Scientist: The target is At5g54760: MSELDSQVPTAFDPFADANVEDSGAGTKEYVHIRVQQRNGRKSLTTVQGLKKEYSYTKILKDLKKEFCCNGTVVQDSELGQVIQLQGDQRKNVSTFLVQAGLVKKDNIKIHGF

The starting nanobody, numbered sequentially along its chain, is: QLQLVESGGGLVQAGGSMRLSCAASGSSSFIGSGWHRQAPGKQRELVAAIYDGRPSYDDSVKGRFTISRDNTKNTVYLQMNSLKVEDTAVYYCARLSPEGGSYDYWGQGTQVTVSS

Structure prediction before any mutation:
Amino acid sequence: MSELDSQVPTAFDPFADANVEDSGAGTKEYVHIRVQQRNGRKSLTTVQGLKKEYSYTKILKDLKKEFCCNGTVVQDSELGQVIQLQGDQRKNVSTFLVQAGLVKKDNIKIHGF
Amino acid sequence: QLQLVESGGGLVQAGGSMRLSCAASGSSSFIGSGWHRQAPGKQRELVAAIYDGRPSYDDSVKGRFTISRDNTKNTVYLQMNSLKVEDTAVYYCARLSPEGGSYDYWGQGTQVTVSS
């Protein structure tokens, strides 16, 4: 299994995300779903900002099974745990997260369009 | 083959309570369950879900509705308290199964009518 931390923006302070009440005071907690394309390769979908109490490994297992794709959980120093999925899974992931009640539709930001 | 059957719907006065049940037949386990509702002329919306043992609710029903699961009976419940006229809808039970090749299983729906 290959983990490619270079595909997730490296952030500085992981405690900044844990204490984002001030930075998010006028905005809600958001789950960010991004697609990235590396040179000459398939897209990579990242999911950032799921609540810490959730089991990222369980969620990843269910996503991989539902979408028949590869994926991994990476630990980022600033963003915490980030789910990575092969391919452009933006619509599939957003639907699953809402349907499972993990994130409200209004709290998802989809990037890369 | 998984089959979902909702029950418990009917007519109730505003302020009243009602419990919906969703029984599953078949041998499949579930990774998640949810209740959805569809009022006339509106899109179906998620009301409550339970995933990995954790419940979640739409803001319009938070504090009034409670989703629960009885694994021994393979049944999911929606307890609805302090019902309002705007809760009138057909309520559908849905389940996510890691088996069977389908992302969603849906019941036939049960009507809930809240009168003022």

Colleague: Every structure and binding outcome here is a prediction, with no measurement behind it.

Scientist: What happens with Y51V and S56L, both in the binder's CDR2 loop?

Colleague: Tyr51 hydrogen-bonds to target Asp62 and rests against Phe96, Ala100 and Leu102, while Ser56 bonds to the backbone of target Gly101. By the model, this mutant is less likely to bind, so the start remains the current lead. No reliable pose emerges. Both substitutions remove a hydroxyl, which probably costs those hydrogen bonds, but their effects can't be separated.

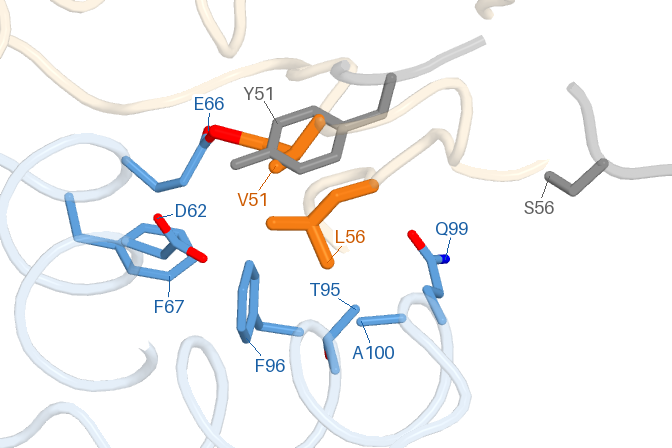
Y51V and S56L are shown with target Asp62, Phe96 and Ala100, with old side chains gray, new ones orange and target residues blue. These views use one predicted model apiece and draw its polar contacts as dashes; the text goes by what most predictions agree on, which may be fewer bonds.

Scientist: And D52A, in the same loop?

Colleague: Asp52 lies against Lys58 on a target helix. Predicted binding becomes less likely, and the mutant can't be placed with confidence. Alanine may be too short to support the lysine's long side chain.

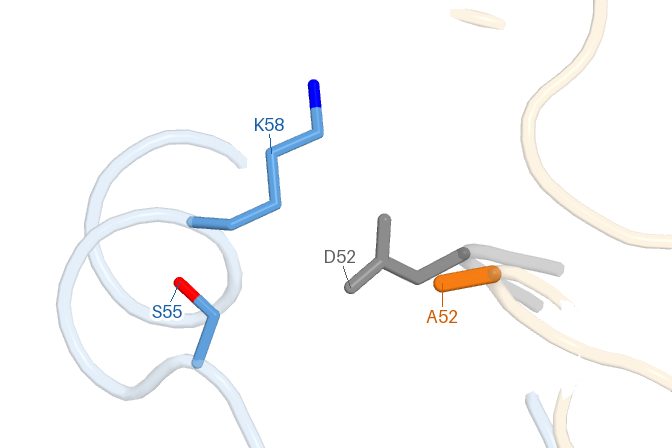
D52A is shown with target Ser55 and Lys58.

Scientist: How about Y51N together with D104E in CDR3?

Colleague: Tyr51 spans target Asp62 and the nearby hydrophobic patch, whereas Asp104 only grazes target Gln99. The model rates the pair less likely to bind and settles on no clear arrangement. Asparagine can hydrogen-bond but lacks the ring's reach and surface, a plausible cause, though the glutamate could contribute.

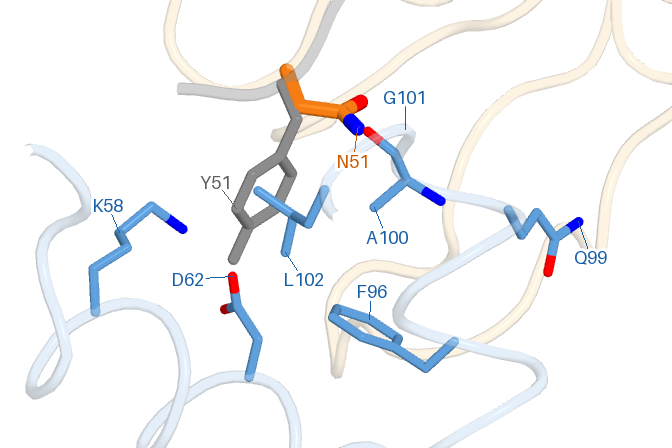
Y51N is overlaid on the earlier design's pose, with target Asp62, Phe96, Ala100 and Leu102.

Scientist: What does I31Y do in CDR1?

Colleague: Ile31 sits against target Asp62 and Phe96. With tyrosine, the nanobody is less likely to bind, by the model. There is no trustworthy pose to inspect, but a broad, rigid ring may fit poorly against these helices.

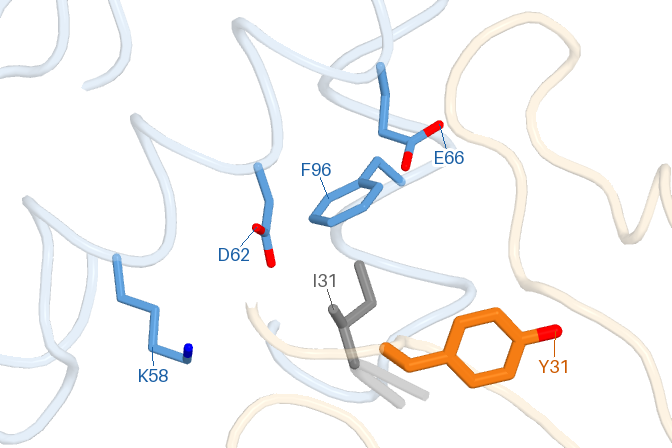
I31Y is shown with target Lys58, Asp62, Glu66 and Phe96.

Scientist: Suppose two neighbours trade side chains, as Y51D and D52Y?

Colleague: Tyr51 covers the hydrophobic patch and bonds to target Asp62, and Asp52 meets target Lys58. The swap lowers the modelled likelihood of binding and leaves the pose uncertain. One possible reason is that it puts a negative charge beside both an acid and a nonpolar surface.

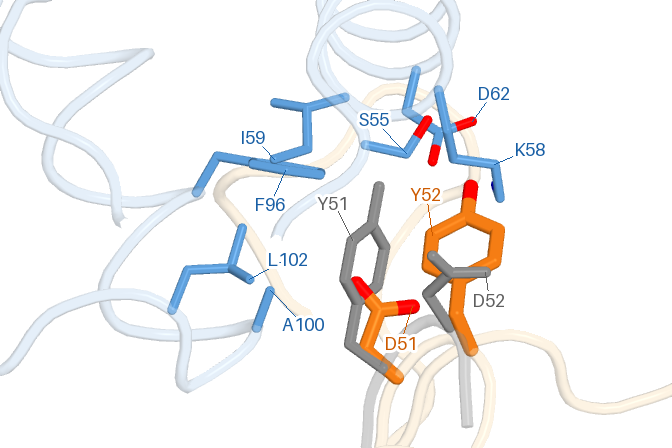
Y51D and D52Y are overlaid on the earlier design's pose, with target Lys58, Asp62 and Phe96.

Scientist: What about P98L in CDR3?

Colleague: Pro98 touches target Lys65. This mutant is more likely to bind, by the model, and becomes the current lead. Leu98 touches the same lysine, so the contacts alone don't explain the gain. Leucine may fit the lysine's hydrocarbon stem better, or losing proline may let the loop relax.

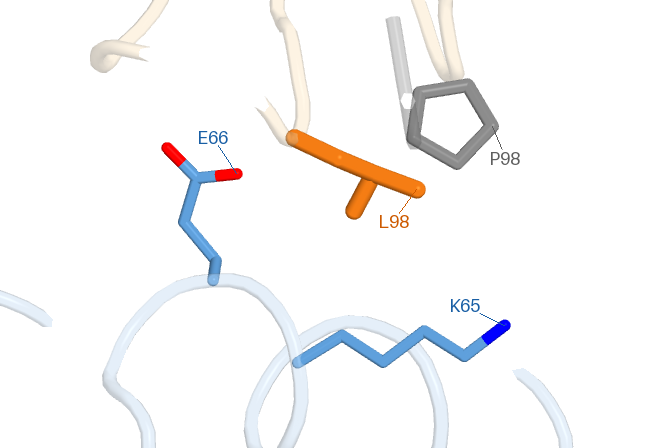
P98L is shown with target Lys65 and Glu66.

Scientist: From there, what do S56K and L98K do?

Colleague: Ser56 bonds to the backbone of target Gly101, and Leu98 leans on target Lys65. Binding is far less likely in the prediction, with no dependable pose, so neither is kept. Lysine at 98 could repel target Lys65, while lysine at 56 could crowd the target's loop.

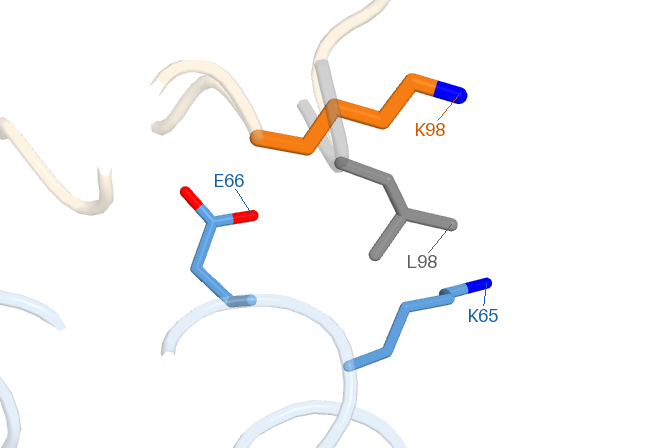
L98K is shown with target Lys65 and Glu66.

Scientist: And I31R with R54V in CDR2?

Colleague: Ile31 contacts target Asp62 and Phe96. Arg54 lies on target Tyr54 and holds Glu53 through a salt bridge and a bond to its backbone. The model finds the mutant about as likely to bind, and the current lead stays. Arg31 forms a salt bridge with target Asp62 but approaches the positive Lys58 and Lys61. Val54 rests on target Glu53 and Tyr54, and binder Asp52 gains a salt bridge to Lys58. The gains and costs may cancel.

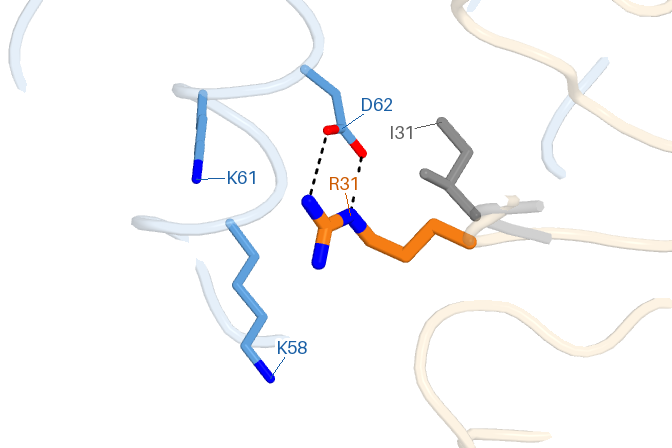
I31R is shown with target Lys58, Lys61 and Asp62, with the old binder overlaid on the new pose.

Scientist: How do A49W and R54I fare, both in CDR2?

Colleague: Ala49 just brushes target Gln99, Ala100 and Gly101, and Arg54 pairs with target Glu53. This combination is predicted less likely to bind and is dropped. Trp49 touches target Ala100 and Gly101 and bonds to the Ala100 backbone, but Ile54 keeps only target Tyr54. The salt bridge to target Lys104 passes from binder Asp59 to Asp58. Tryptophan's bulk may disturb the fit, though either substitution could be responsible.

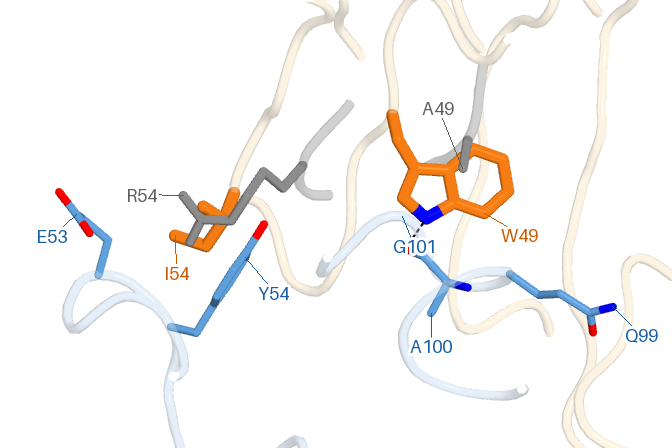
A49W and R54I are shown with target Glu53, Tyr54, Ala100 and Gly101.

Scientist: What about two tyrosines, A49Y and S56Y?

Colleague: Ala49 and Ser56 are both small and sit by target Gly101, where the serine bonds to the backbone. By the model, the mutant is far less likely to bind. It has no convincing pose, and two rings may be more than that space can hold.

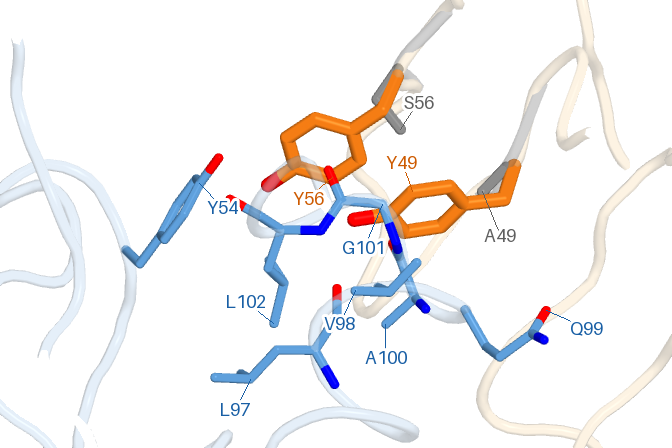
A49Y and S56Y are overlaid on the earlier design's pose, with target Tyr54, Ala100, Gly101 and Leu102.

Scientist: And R54V paired with D104M?

Colleague: Arg54 engages target Glu53 and Tyr54, while Asp104 has no consistent partner. This mutant comes out far more likely to bind in the model and becomes the current lead. The nanobody shifts, with Val54 against target Glu53 and Tyr54, and Met104 against target Gln99. Binder Tyr51 leaves target Phe96 and gains Tyr54 and Lys58, while binder Asp59 loses its salt bridge. Nonpolar side chains may allow a snugger seating, but neither substitution appears alone, so the credit stays with the pair.

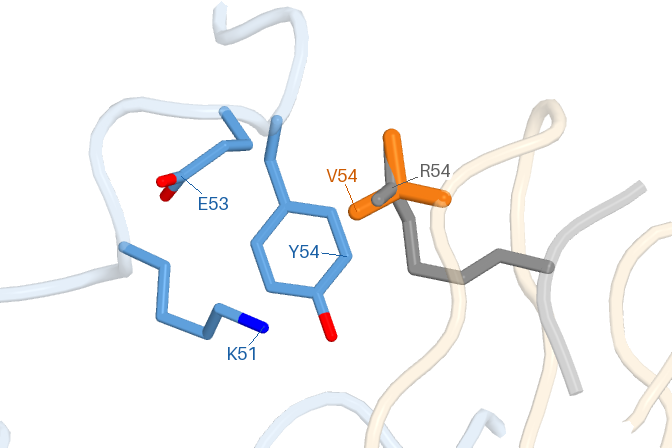
R54V is shown with target Lys51, Glu53 and Tyr54.

Scientist: What follows from Y51I and P55A in CDR2?

Colleague: Tyr51 now touches target Tyr54, Lys58, Ile59, Ala100 and Leu102 and bonds to Asp62. The backbone of Pro55 bonds to target Lys51. Modelled binding is far less likely, and no firm pose is found. Isoleucine is hydrophobic but offers neither ring nor hydroxyl, and losing proline may also loosen the loop.

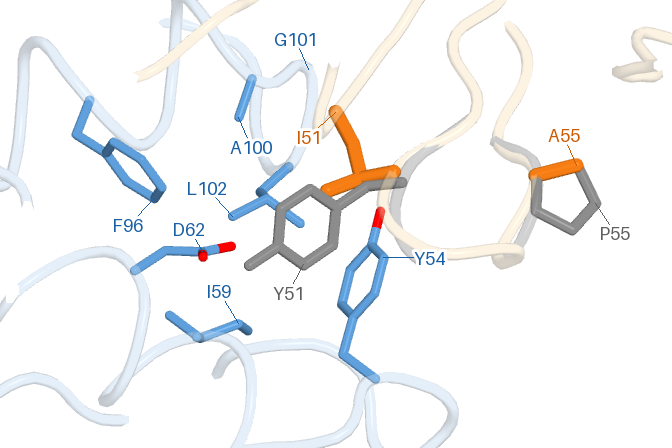
Y51I and P55A are overlaid on the earlier design's pose, with target Tyr54, Ile59, Asp62 and Leu102.

Scientist: How does D52S compare with the current lead?

Colleague: Asp52 still rests on target Lys58. Serine makes binding less likely, by the model. It scarcely reaches the lysine, which suggests, as alanine does, that this position needs some length.

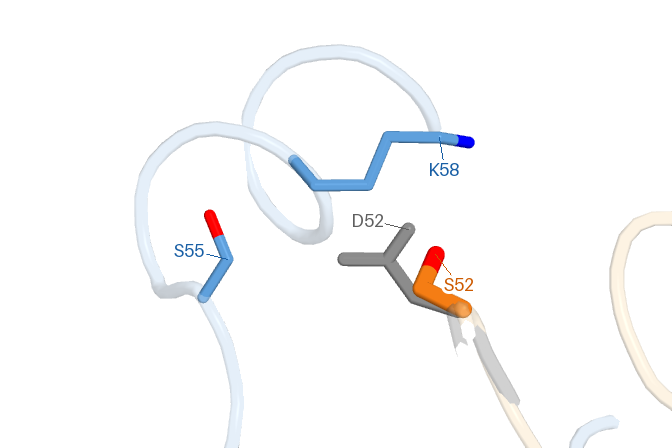
D52S is shown with target Ser55 and Lys58.

Scientist: And V54M?

Colleague: Val54 nestles against Glu53 and Tyr54 in a target loop. The prediction is that this mutant is far less likely to bind, so valine stays. Met54 touches the same residues, but binder Tyr51 trades target Tyr54 for Phe96, and binder Ala49 loses target Gly101. The longer side chain seems to partly undo the shifted seating.

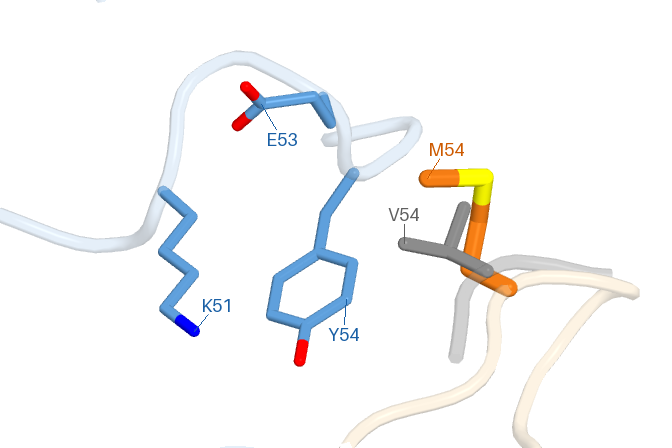
V54M is shown with target Lys51, Glu53 and Tyr54.

Scientist: What does D52H give?

Colleague: It replaces the aspartate lying against target Lys58. The modelled likelihood of binding is about unchanged, so the current lead keeps Asp52. His52 preserves that contact and adds a hydrogen bond to target Asp62, although binder Tyr51 loses touch with Lys58. Taken with alanine and serine, this suggests that reach matters more here than negative charge.

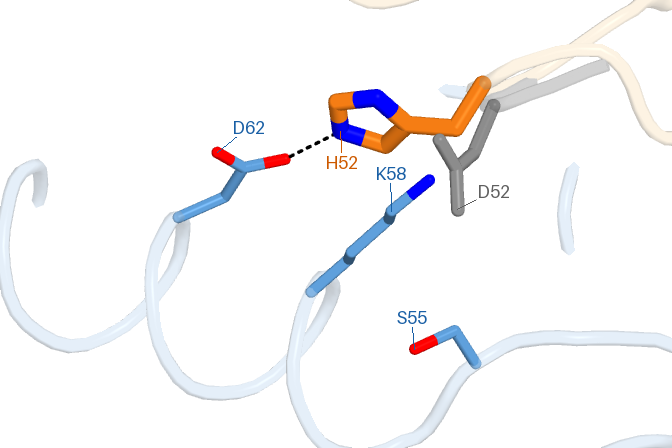
D52H is shown with target Ser55, Lys58 and Asp62.

Scientist: What about G32S in CDR1 with D58Y in CDR2?

Colleague: Gly32 hardly meets target Ala100, and Asp58 forms a salt bridge with target Lys104. By the model, this mutant is more likely to bind, and it becomes the current lead. Ser32 bonds to the backbone of target Ala100. Tyr58 bonds to the target backbone at Gly101, Leu102 and Val103 and lies along Val103 and Lys104. Binder Glu45 now pairs with that lysine, while binder Ser56 loses its bond to Gly101. Together, the new hydroxyls probably help by satisfying exposed backbone where the target's helix ends.

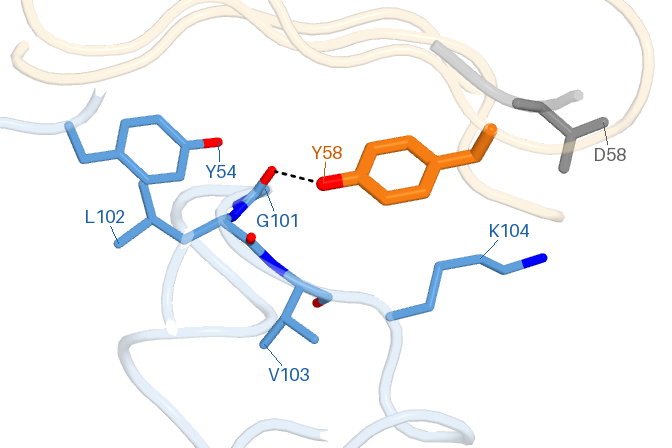
D58Y is shown with target Gly101, Leu102, Val103 and Lys104.

Scientist: And Y58D combined with L96Y in CDR3?

Colleague: Tyr58 grips that target loop, and Leu96 sits against target Phe96, Gln99 and Ala100. Binding is predicted to be about equally likely, so neither is carried forward. Asp58 regains its salt bridge to target Lys104 but lacks tyrosine's backbone bonds. Tyr96 hydrogen-bonds to target Glu66 and Gln99 while still touching Phe96 and Ala100. A gain at one site may offset a loss at the other.

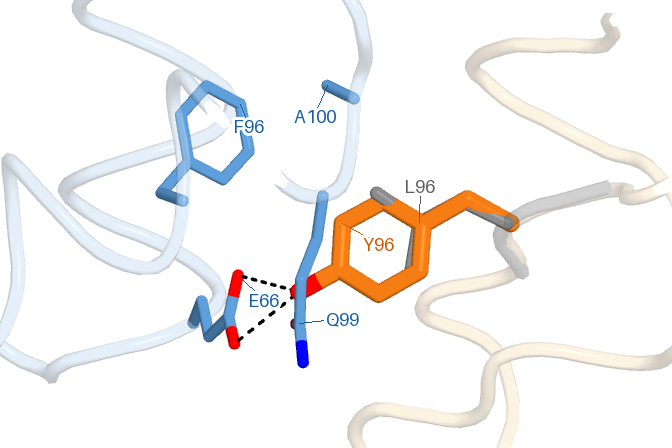
L96Y is shown with target Glu66, Phe96, Gln99 and Ala100.

Scientist: Which design ranks highest overall?

Colleague: The one carrying G32S, R54V, D58Y, P98L and D104M. By the model, it is far more likely to bind than the start, and its interface is confidently predicted. Its sequence is: QLQLVESGGGLVQAGGSMRLSCAASGSSSFISSGWHRQAPGKQRELVAAIYDGVPSYYDSVKGRFTISRDNTKNTVYLQMNSLKVEDTAVYYCARLSLEGGSYMYWGQGTQVTVSS

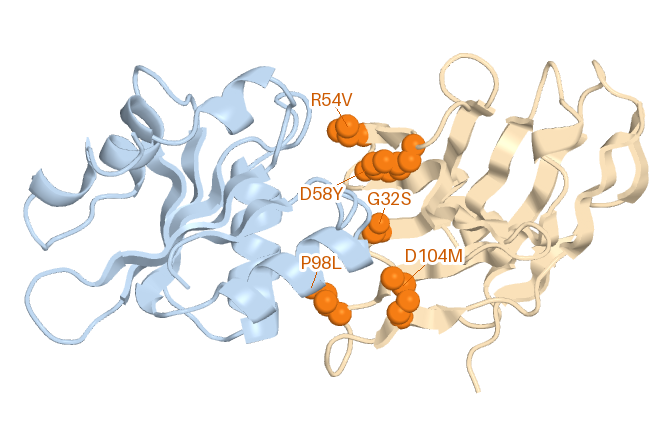
The whole final complex is shown with the target pale blue, the binder pale orange and side chains that differ from the start as orange spheres.

Scientist: So what does this target want from a binder?

Colleague: The predictions favor a central tyrosine at binder position 51, with its ring against target Tyr54, Ile59 and Leu102 and a hydrogen bond to Asp62. Every mutant replacing it fares worse, though each carries a second substitution. Nearby, they favor compact valine over methionine at binder position 54, and aspartate or histidine at 52 to reach target Lys58.

In CDR3, they favor Leu98 against target Lys65 and, in company with Val54, Met104 against target Gln99. Binder Leu96 covers target Phe96 and Ala100. Binder Ser32 and Tyr58, as a pair, supply hydrogen bonds to the target backbone from Ala100 to Val103, while framework Glu45 and Asp59 meet the charge of target Lys104.

On the binder, the predictions argue against tyrosine at 31 and very short side chains at 52. Bulky residues at 49 and 56 and lysine at 98 also look unfavorable, though that evidence comes only from paired substitutions.